# Reshaping a minibinder for a Nakamurella antarctica protein

A tyrosine stood near the head of an alanine-rich helix, offering a broad ring beside a run of small side chains. That helix, a neighboring strand and nearby loops formed the binding site on the target, an unannotated protein from Nakamurella antarctica.

Target sequence: MAGTWDGAKAGTLFEQALTAVGGKVDAVLAPNDNNAANIITILDKNGLKVPVSGQDASPAGLQNVLLGKQTTTVWKPYTLIATAASDLAIALLNGETPTADKALADGTPYIAVTPNSVGQAQVKDVVAAGDASYDEVCTAAVKAACDEFGVTA

The 70-residue starting minibinder: MEILVRLNKKGEVQIVAKFNEKESLVLLSVKVKGGVTEKQIRKFFKEKTPEVIRRYEEEGPTEPDKVVLN

Structure prediction before any mutation:
């Protein structure tokens, strides 16, 4: 949709496209959560309730997911990957045998981490991993949704 | 794309991009020596992990970063 443009410009482009197709849209795939937020505003303005996906698991995107305004975002769990790598390295430093629940064909132990689609039930995982700040996600307006879906500090 | 974090047989900690059962690419390989603290290790991986993954996503396959933490 908006490529390198900011979210306000993406909303304007989306509204133009929506008019061009006569208001007929089944779902929206936004390139990032900022664009998704502006598209959601336009959908609401036009009385449309359709699934919207975003990307980056930003605090705003996670809030929109918790509130039901955005269907999904995509989380790249850099903190989980970094923590797993650090834990292996620290075990070596301390002379400990690292453990993992998986092994390659040659017996090499490993931990697999996959980018994940995040819906309401998975926002807690992003916050627990430290890839999103509880305080930035669970503002006063979002606190009830955080409690409902198990998001804690 | 799946990311593997593994310890190879040479005692190196590796971050690996795995595309399928047969295709993978080492993005980072790290050897840890006894002159480094746990805090330094955690800081290194916190900073380096997004760097190597984003570089792969933006530039495609390159030679892995090979680092000795000492």
């Amino acid at each position: 949709m908006a490529g390198t443009w900011d979210g306000a410009k993406a909303g304007t482009l989306f509204e133009q496209a929506l008019t061009a197709v006569g208001g007929k849209v089944d779902a929206v795939l936004a390139p990032n959560d900022n664009n998704a937020a502006n598209i959601i505003t336009i959908l609401d303005k036009n009385g449309l309730k359709v699934p919207v996906s975003g990307q980056d698991a930003s605090p705003a995107g996670l809030q929109n997911v918790l509130l039901g305004k955005q269907t999904t975002t995509v989380w790249k769990p850099y903190t989980l990957i970094a923590t797993a790598a650090s834990d292996l390295a620290i075990a070596l430093l301390n002379g400990e045998t690292p453990t993992a629940d998986k092994a390659l064909a040659d017996g090499t132990p490993y931990i697999a981490v996959t980018p994940n689609s995040v819906g309401q039930a998975q926002v807690k995982d992003v916050v627990a991993a430290g890839d999103a700040s509880y305080d930035e996600v669970c503002t006063a307006a979002v606190k009830a949704a955080c409690d409902e879906f198990g998001v804690t500090a | 794309m799946e990311i593997l974090v593994r310890l190879n047989k040479k005692g190196e900690v590796q971050i690996v991009a795995k595309f399928n059962e047969k295709e993978s690419l080492v993005l980072l390989s790290v050897k840890v020596k006894g002159g480094v603290t746990e805090k330094q290790i955690r800081k290194f991986f916190k900073e380096k992990t997004p760097e190597v993954i984003r570089r792969y996503e933006e530039e495609g396959p390159t030679e892995p970063d090979k680092v000795v933490l000492n």

All structures and binding effects here were computed, and would need experiments to confirm them.

In the starting model, the binder's first strand paired with the target's strand, I3 and V5 making backbone hydrogen bonds to target V113 and I111. The binder's sheet and helix covered the target helix, while binder R42 and E57 formed salt bridges with target D87 and K76. Each mutant was built on and compared with the best design so far, called the parent.

## R6K/V32W/E38S

The R6K/V32W/E38S form was predicted to grip the target about as tightly as the parent. On the first strand, K6 kept target Y110 and added L104. W32 traded target L93 for L92, and S38 lost the hydrogen bond to target N94. The changes were not kept.

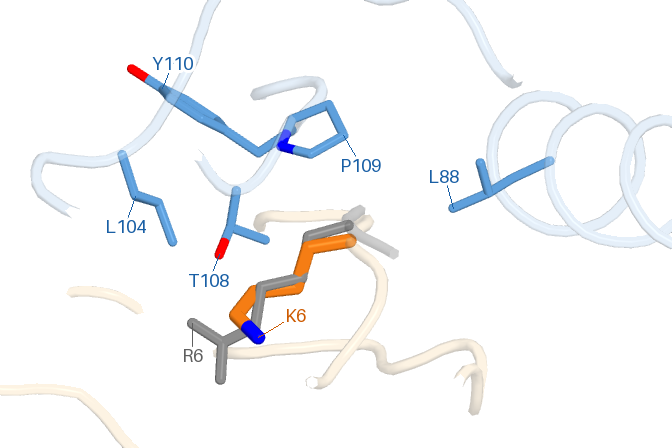
R6K near target L88, L104, T108, P109 and Y110, with the old side chain gray, the new one orange and target residues blue. Here and below, any dashes link polar atoms that lie close in one sampled model; the text counts only contacts that most of the models share.

## K18S/F19Y/G35K

Predicted affinity for K18S/F19Y/G35K stayed about the same. These positions, two on the second strand and one in a loop, made no lasting target contact before or after, which probably explained the result. The parent remained.

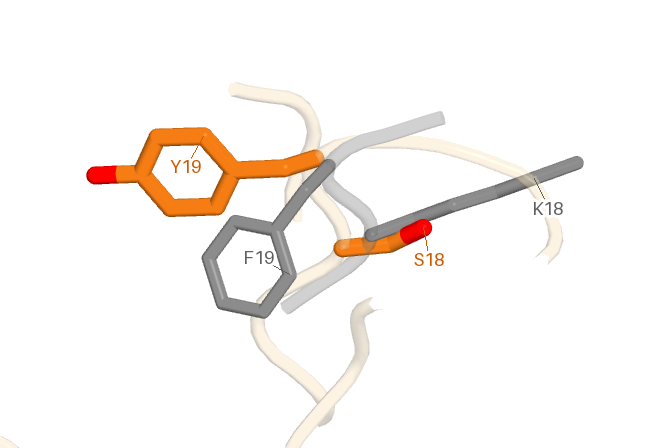
K18S and F19Y, with no target residue close enough to draw.

## G34S/P50I/T62V

Set against the parent, G34S/P50I/T62V was modelled as an equivalent binder and was not adopted. In the helix, isoleucine lay against target Y78 as proline had. Both loop positions remained peripheral, with S34 only grazing target L93.

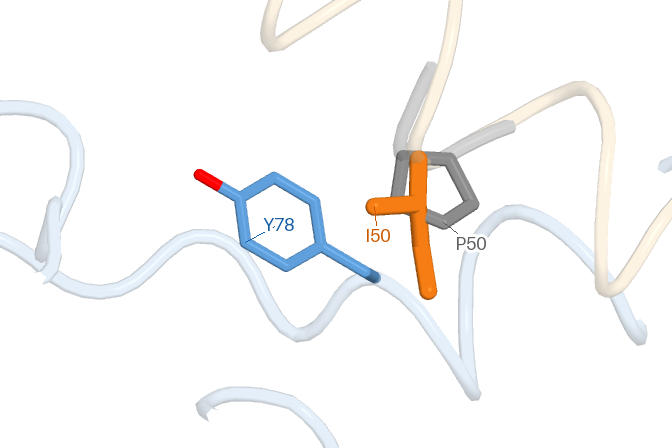
P50I beside target Y78, with the old binder laid onto the new pose.

## R6S/K9P/P50K

The computed outcome of R6S/K9P/P50K was essentially no change in binding, so the parent stayed. S6 still met target Y110 and K50 still met target Y78, suggesting that both rings accepted varied partners. Loop residue P9 gave up only faint contacts.

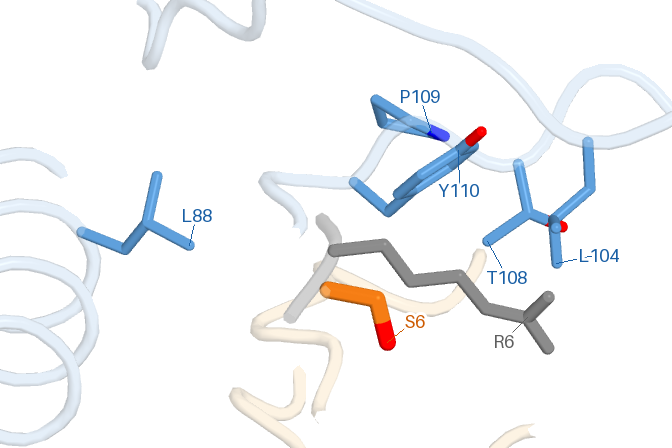
R6S near target L88, L104, T108, P109 and Y110.

## L7I/E38D/I53L

With L7I/E38D/I53L, the binder was expected to bind about as well as before. I7 extended its strand's hydrophobic contact from target L92 to L88 and P98, the shorter D38 lost the hydrogen bond to target N94, and L53 stayed on target Y78. None was carried forward.

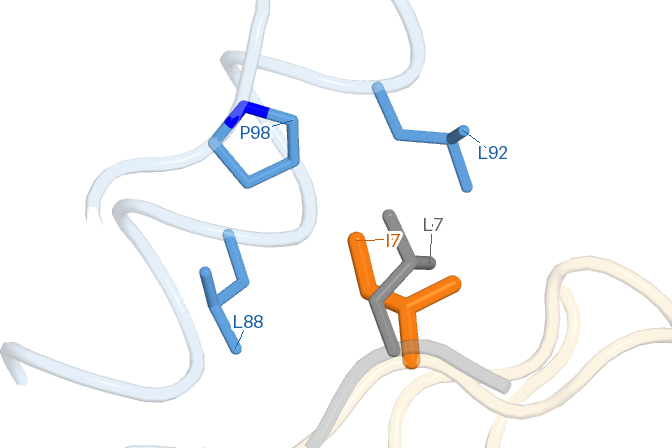
L7I among target L88, L92 and P98.

## P50K/E57D/E58S

The P50K/E57D/E58S mutant was predicted to bind the target better and became the parent. Near the end of the binder helix, D57 preserved the salt bridge to target K76 and added a backbone hydrogen bond to target W5. It also settled against target D56 despite their like charges. S58 brushed target W5, K50 eased away from target Y78, and binder I53 gained contact with K76.

The shorter acid may have let the helix sit closer to the target loops. P50K had already appeared in a neutral mutant, which pointed toward positions 57 and 58 without isolating either.

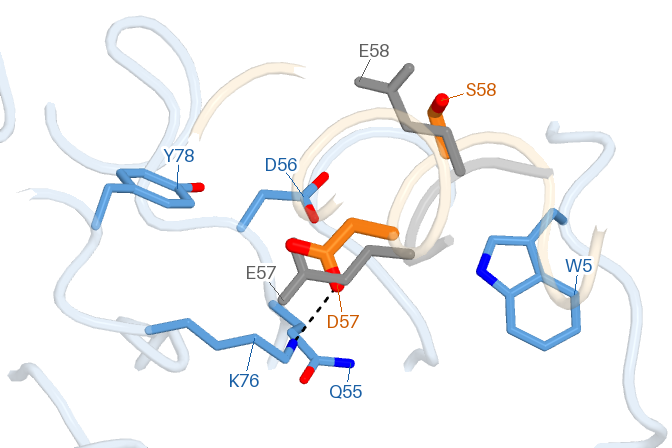
E57D and E58S near target W5, Q55, D56, K76 and Y78, with the old binder laid onto the new pose.

## V5D/V13Y/F45M

The V5D/V13Y/F45M form gripped the target far less tightly in the prediction and was dropped. D5 kept its backbone bond but put a charge against target I81, A84 and A85, where shedding water was probably costly. Y13 exchanged target A85 and L88 for L92, while M45 only skimmed the target A82, A85 and S86 that phenylalanine had covered. Any of these central changes could have hurt.

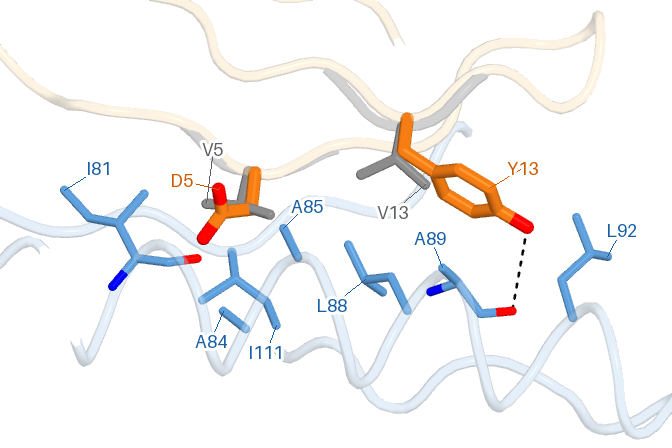
V5D and V13Y among target I81, A84, A85, L88, A89, L92 and I111.

## V5M/I15Y/D57Q

Predicted affinity for V5M/I15Y/D57Q went down, and the parent stayed. In the sheet, M5 left target L88 but reached I81, I111 and V113, and Y15 added target A85. Neutral Q57 still touched target K76 but lost the salt bridge, along with the bond to target W5. Broader packing apparently failed to offset those polar losses, though the larger side chains may themselves have fitted poorly.

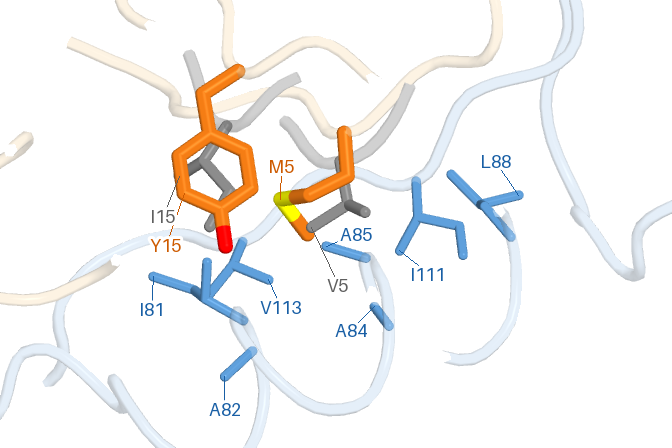
V5M and I15Y among target I81, A82, A84, A85, L88, I111 and V113.

## R6S/I53L/Y56F

Compared with the parent, R6S/I53L/Y56F was computed to be an equivalent binder and was set aside. S6 again held contact with target Y110. In the helix, L53 kept target K76 and Y78 but lost I81, and position 56 had no steady partner either way.

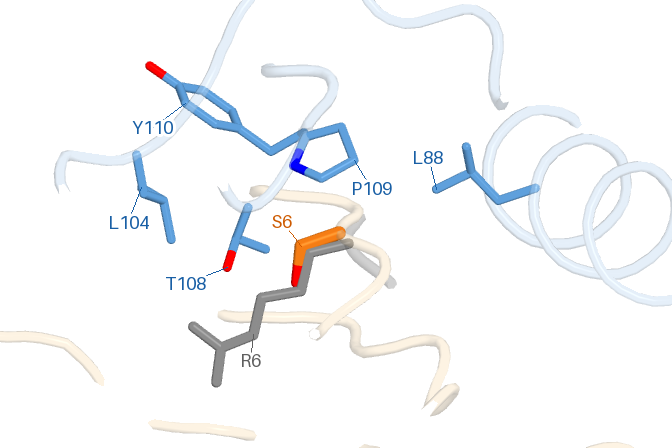
R6S beside target L88, L104, T108, P109 and Y110.

## E38K/Y56F/E59K

The modelled outcome of E38K/Y56F/E59K was no real change in engagement, leaving the parent in place. K38 stayed on target I90 without the hydrogen bond to N94, F56 met target K76, and position 59 still brushed target W5. Both charge reversals on the helix seemed tolerated.

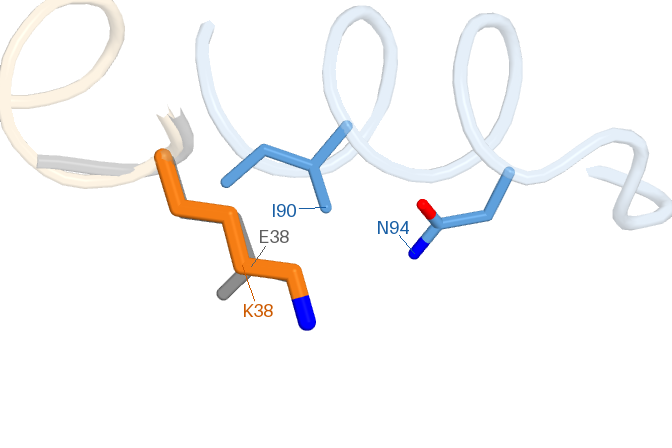
E38K near target I90 and N94.

## E2Q/V26P/V36A

As for E2Q/V26P/V36A, predicted binding ended up about where it had been. All three positions touched the target lightly or not at all. Contact with target Y110 shifted from binder L4 and R6 to V5, suggesting some play in the strand pairing. The parent was retained.

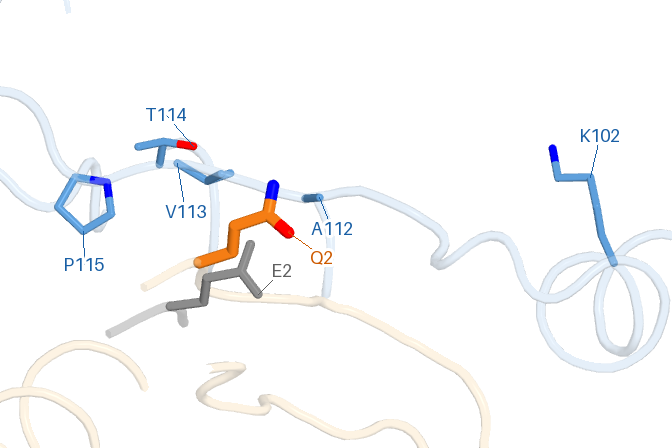
E2Q near target K102, A112, V113, T114 and P115.

## A17I/G34P/R54H

The A17I/G34P/R54H mutant was predicted to bind better, and all three changes were carried forward. On the second strand, I17 reached target K76, which alanine had not; lysine's long hydrocarbon stem can suit a nonpolar neighbor. In the helix, H54 replaced arginine's packing against target Y78 with a hydrogen bond to target D56. P34 only grazed target L93, as glycine had, but may have stiffened its loop. Their contributions could not be separated.

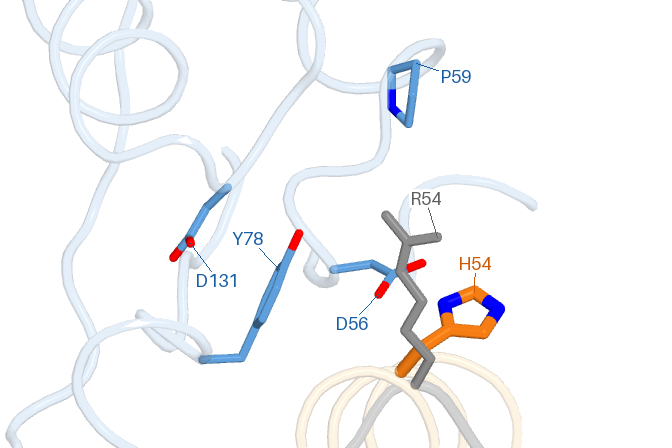
R54H near target D56, P59, Y78 and D131.

## L7S/R42Q/K50V

The L7S/R42Q/K50V form was expected to grip less tightly and was discarded. Small, polar S7 gave up leucine's packing against target L88. Q42 lost the salt bridge to target D87 and most of its contact with S86 and I90. Since V50 still met target Y78, the other two changes seemed likelier causes.

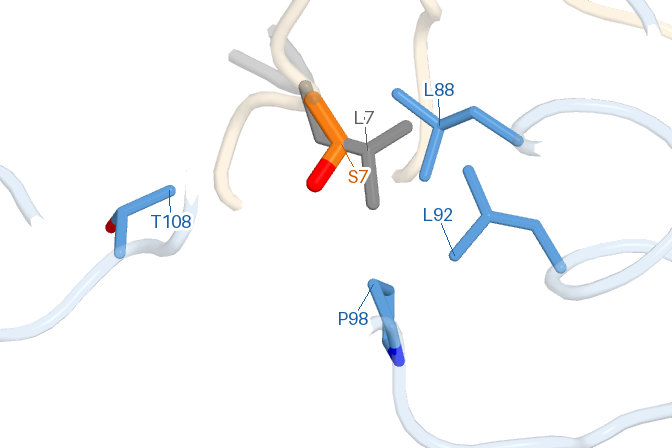
L7S near target L88, L92, P98 and T108.

## E2Q/I3V/K31L

Predicted affinity for E2Q/I3V/K31L held roughly level, so the parent stayed. Q2 lost the parent's salt bridge to target K102. V3 lost target P115 but kept K76, I81 and the backbone bond to V113. Position 31 remained off the interface.

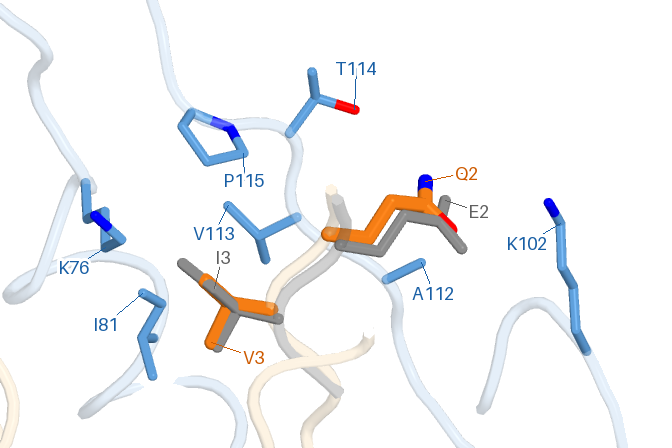
I3V and E2Q near target K76, I81, K102, A112, V113, T114 and P115.

## E2Q/I3V/G35S

Set against the parent, E2Q/I3V/G35S was an equivalent binder in the model and was not kept. The first strand shed the same contacts with target K102 and P115, while loop position 35 found no steady partner.

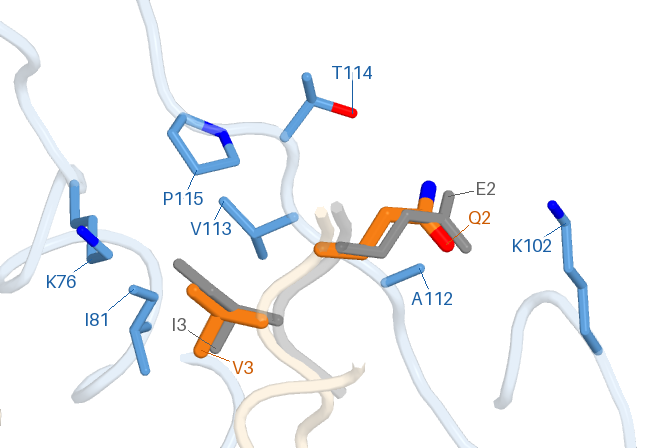
I3V and E2Q beside target K76, I81, K102, A112, V113, T114 and P115.

## E2Q/I3V/K66E

The computed outcome of E2Q/I3V/K66E was again no appreciable change, and the parent remained. Position 66, on the fourth strand, lay outside the interface. Together, these related mutants suggested that the bridge to target K102 and the extra carbon of binder I3 were dispensable.

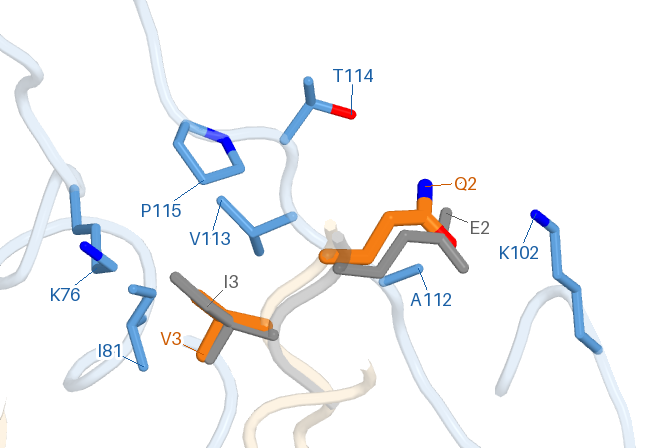
I3V and E2Q with target K76, I81, K102, A112, V113, T114 and P115.

## I41L/I53F/D57Y

With I41L/I53F/D57Y, predicted binding ended up far worse, and these helix changes were dropped. Y57 only brushed target K76 and Y78, losing aspartate's salt bridge and its backbone hydrogen bond to target Q55. F53 moved from target K76 to Y78 and I81, and L41 traded target S86 for A89. As with D57Q, removing the acid accompanied a loss, although neither change was tested alone.

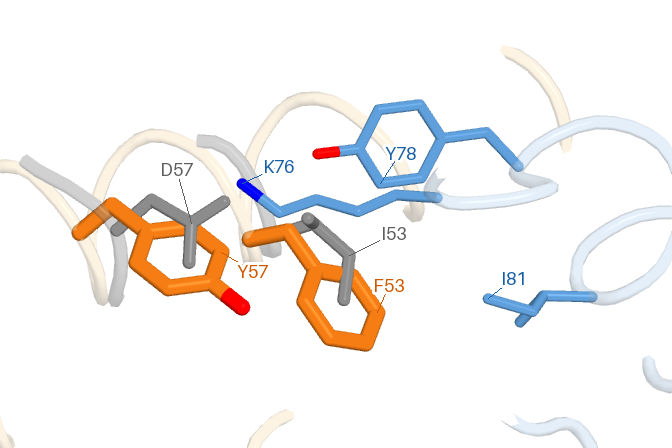
D57Y and I53F near target K76, Y78 and I81, with the old binder laid onto the new pose.

## G11V/Y56W/E59W

The G11V/Y56W/E59W mutant was predicted to bind far worse and was rejected. W56 still met target K76, but W59 lost the backbone hydrogen bond to target W5. The bonds from binder H54 and D57 to target D56 and Q55 also vanished, so the bulky rings may have displaced the helix end. V11 grazed target L92 as before, though replacing glycine could have strained the backbone.

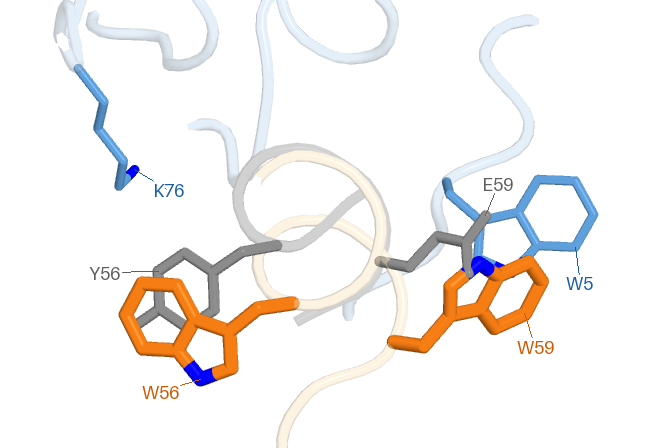
Y56W and E59W near target W5 and K76.

## L4W/L7V/S58W

The L4W/L7V/S58W form was modelled as gripping less tightly and was not kept. W4 added target L104, and V7 added target L92 and P98. However, W58 replaced a backbone hydrogen bond to target N32 with simple packing, and binder D57 lost its bond to target Q55. Bulk at the helix end may again have disturbed the polar fit.

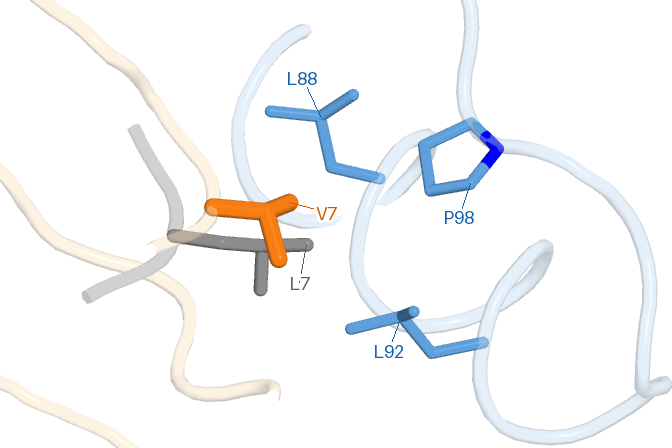
L7V among target L88, L92 and P98.

## The final design and what the target wants

The best design combined P50K/E57D/E58S with A17I/G34P/R54H. It was predicted to bind far better than the start, with a confidently modelled interface.

Final sequence: MEILVRLNKKGEVQIVIKFNEKESLVLLSVKVKPGVTEKQIRKFFKEKTKEVIHRYDSEGPTEPDKVVLN

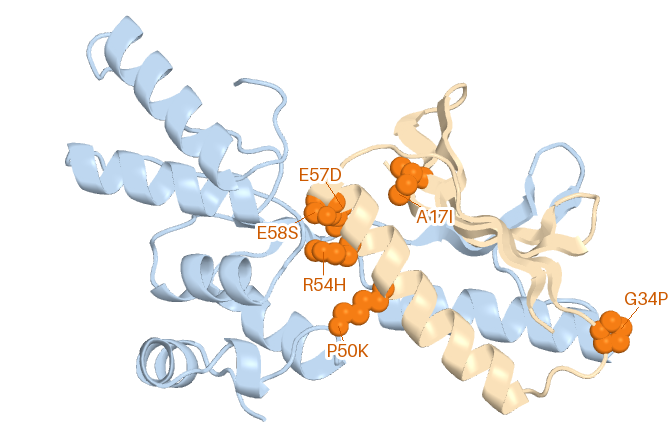
The final complex, with the target pale blue, the binder pale orange and side chains that differ from the start as orange spheres.

The predictions favored a binder strand paired through positions 3 and 5 with target V113 and I111, and nonpolar side chains covering the target helix: compact valines at 5 and 13, leucine or isoleucine at 7, isoleucine at 15 and phenylalanine at 45. Binder R42 supplied a positive partner for target D87.

At the target loops, they favored a close polar fit. Binder D57 paired with target K76, which binder I3, I17, I53 and Y56 also surrounded. Binder H54 bonded to target D56, and positions 57 to 59 made backbone hydrogen bonds with target Q55, N32 and W5.

Binder positions 2, 6 and 38 tolerated variety. Although the changes always came in groups, the predictions argued against charged or polar residues in the hydrophobic center, removing the charges at 42 or 57, and adding bulky rings at the helix end, even when a mutant gained packing elsewhere.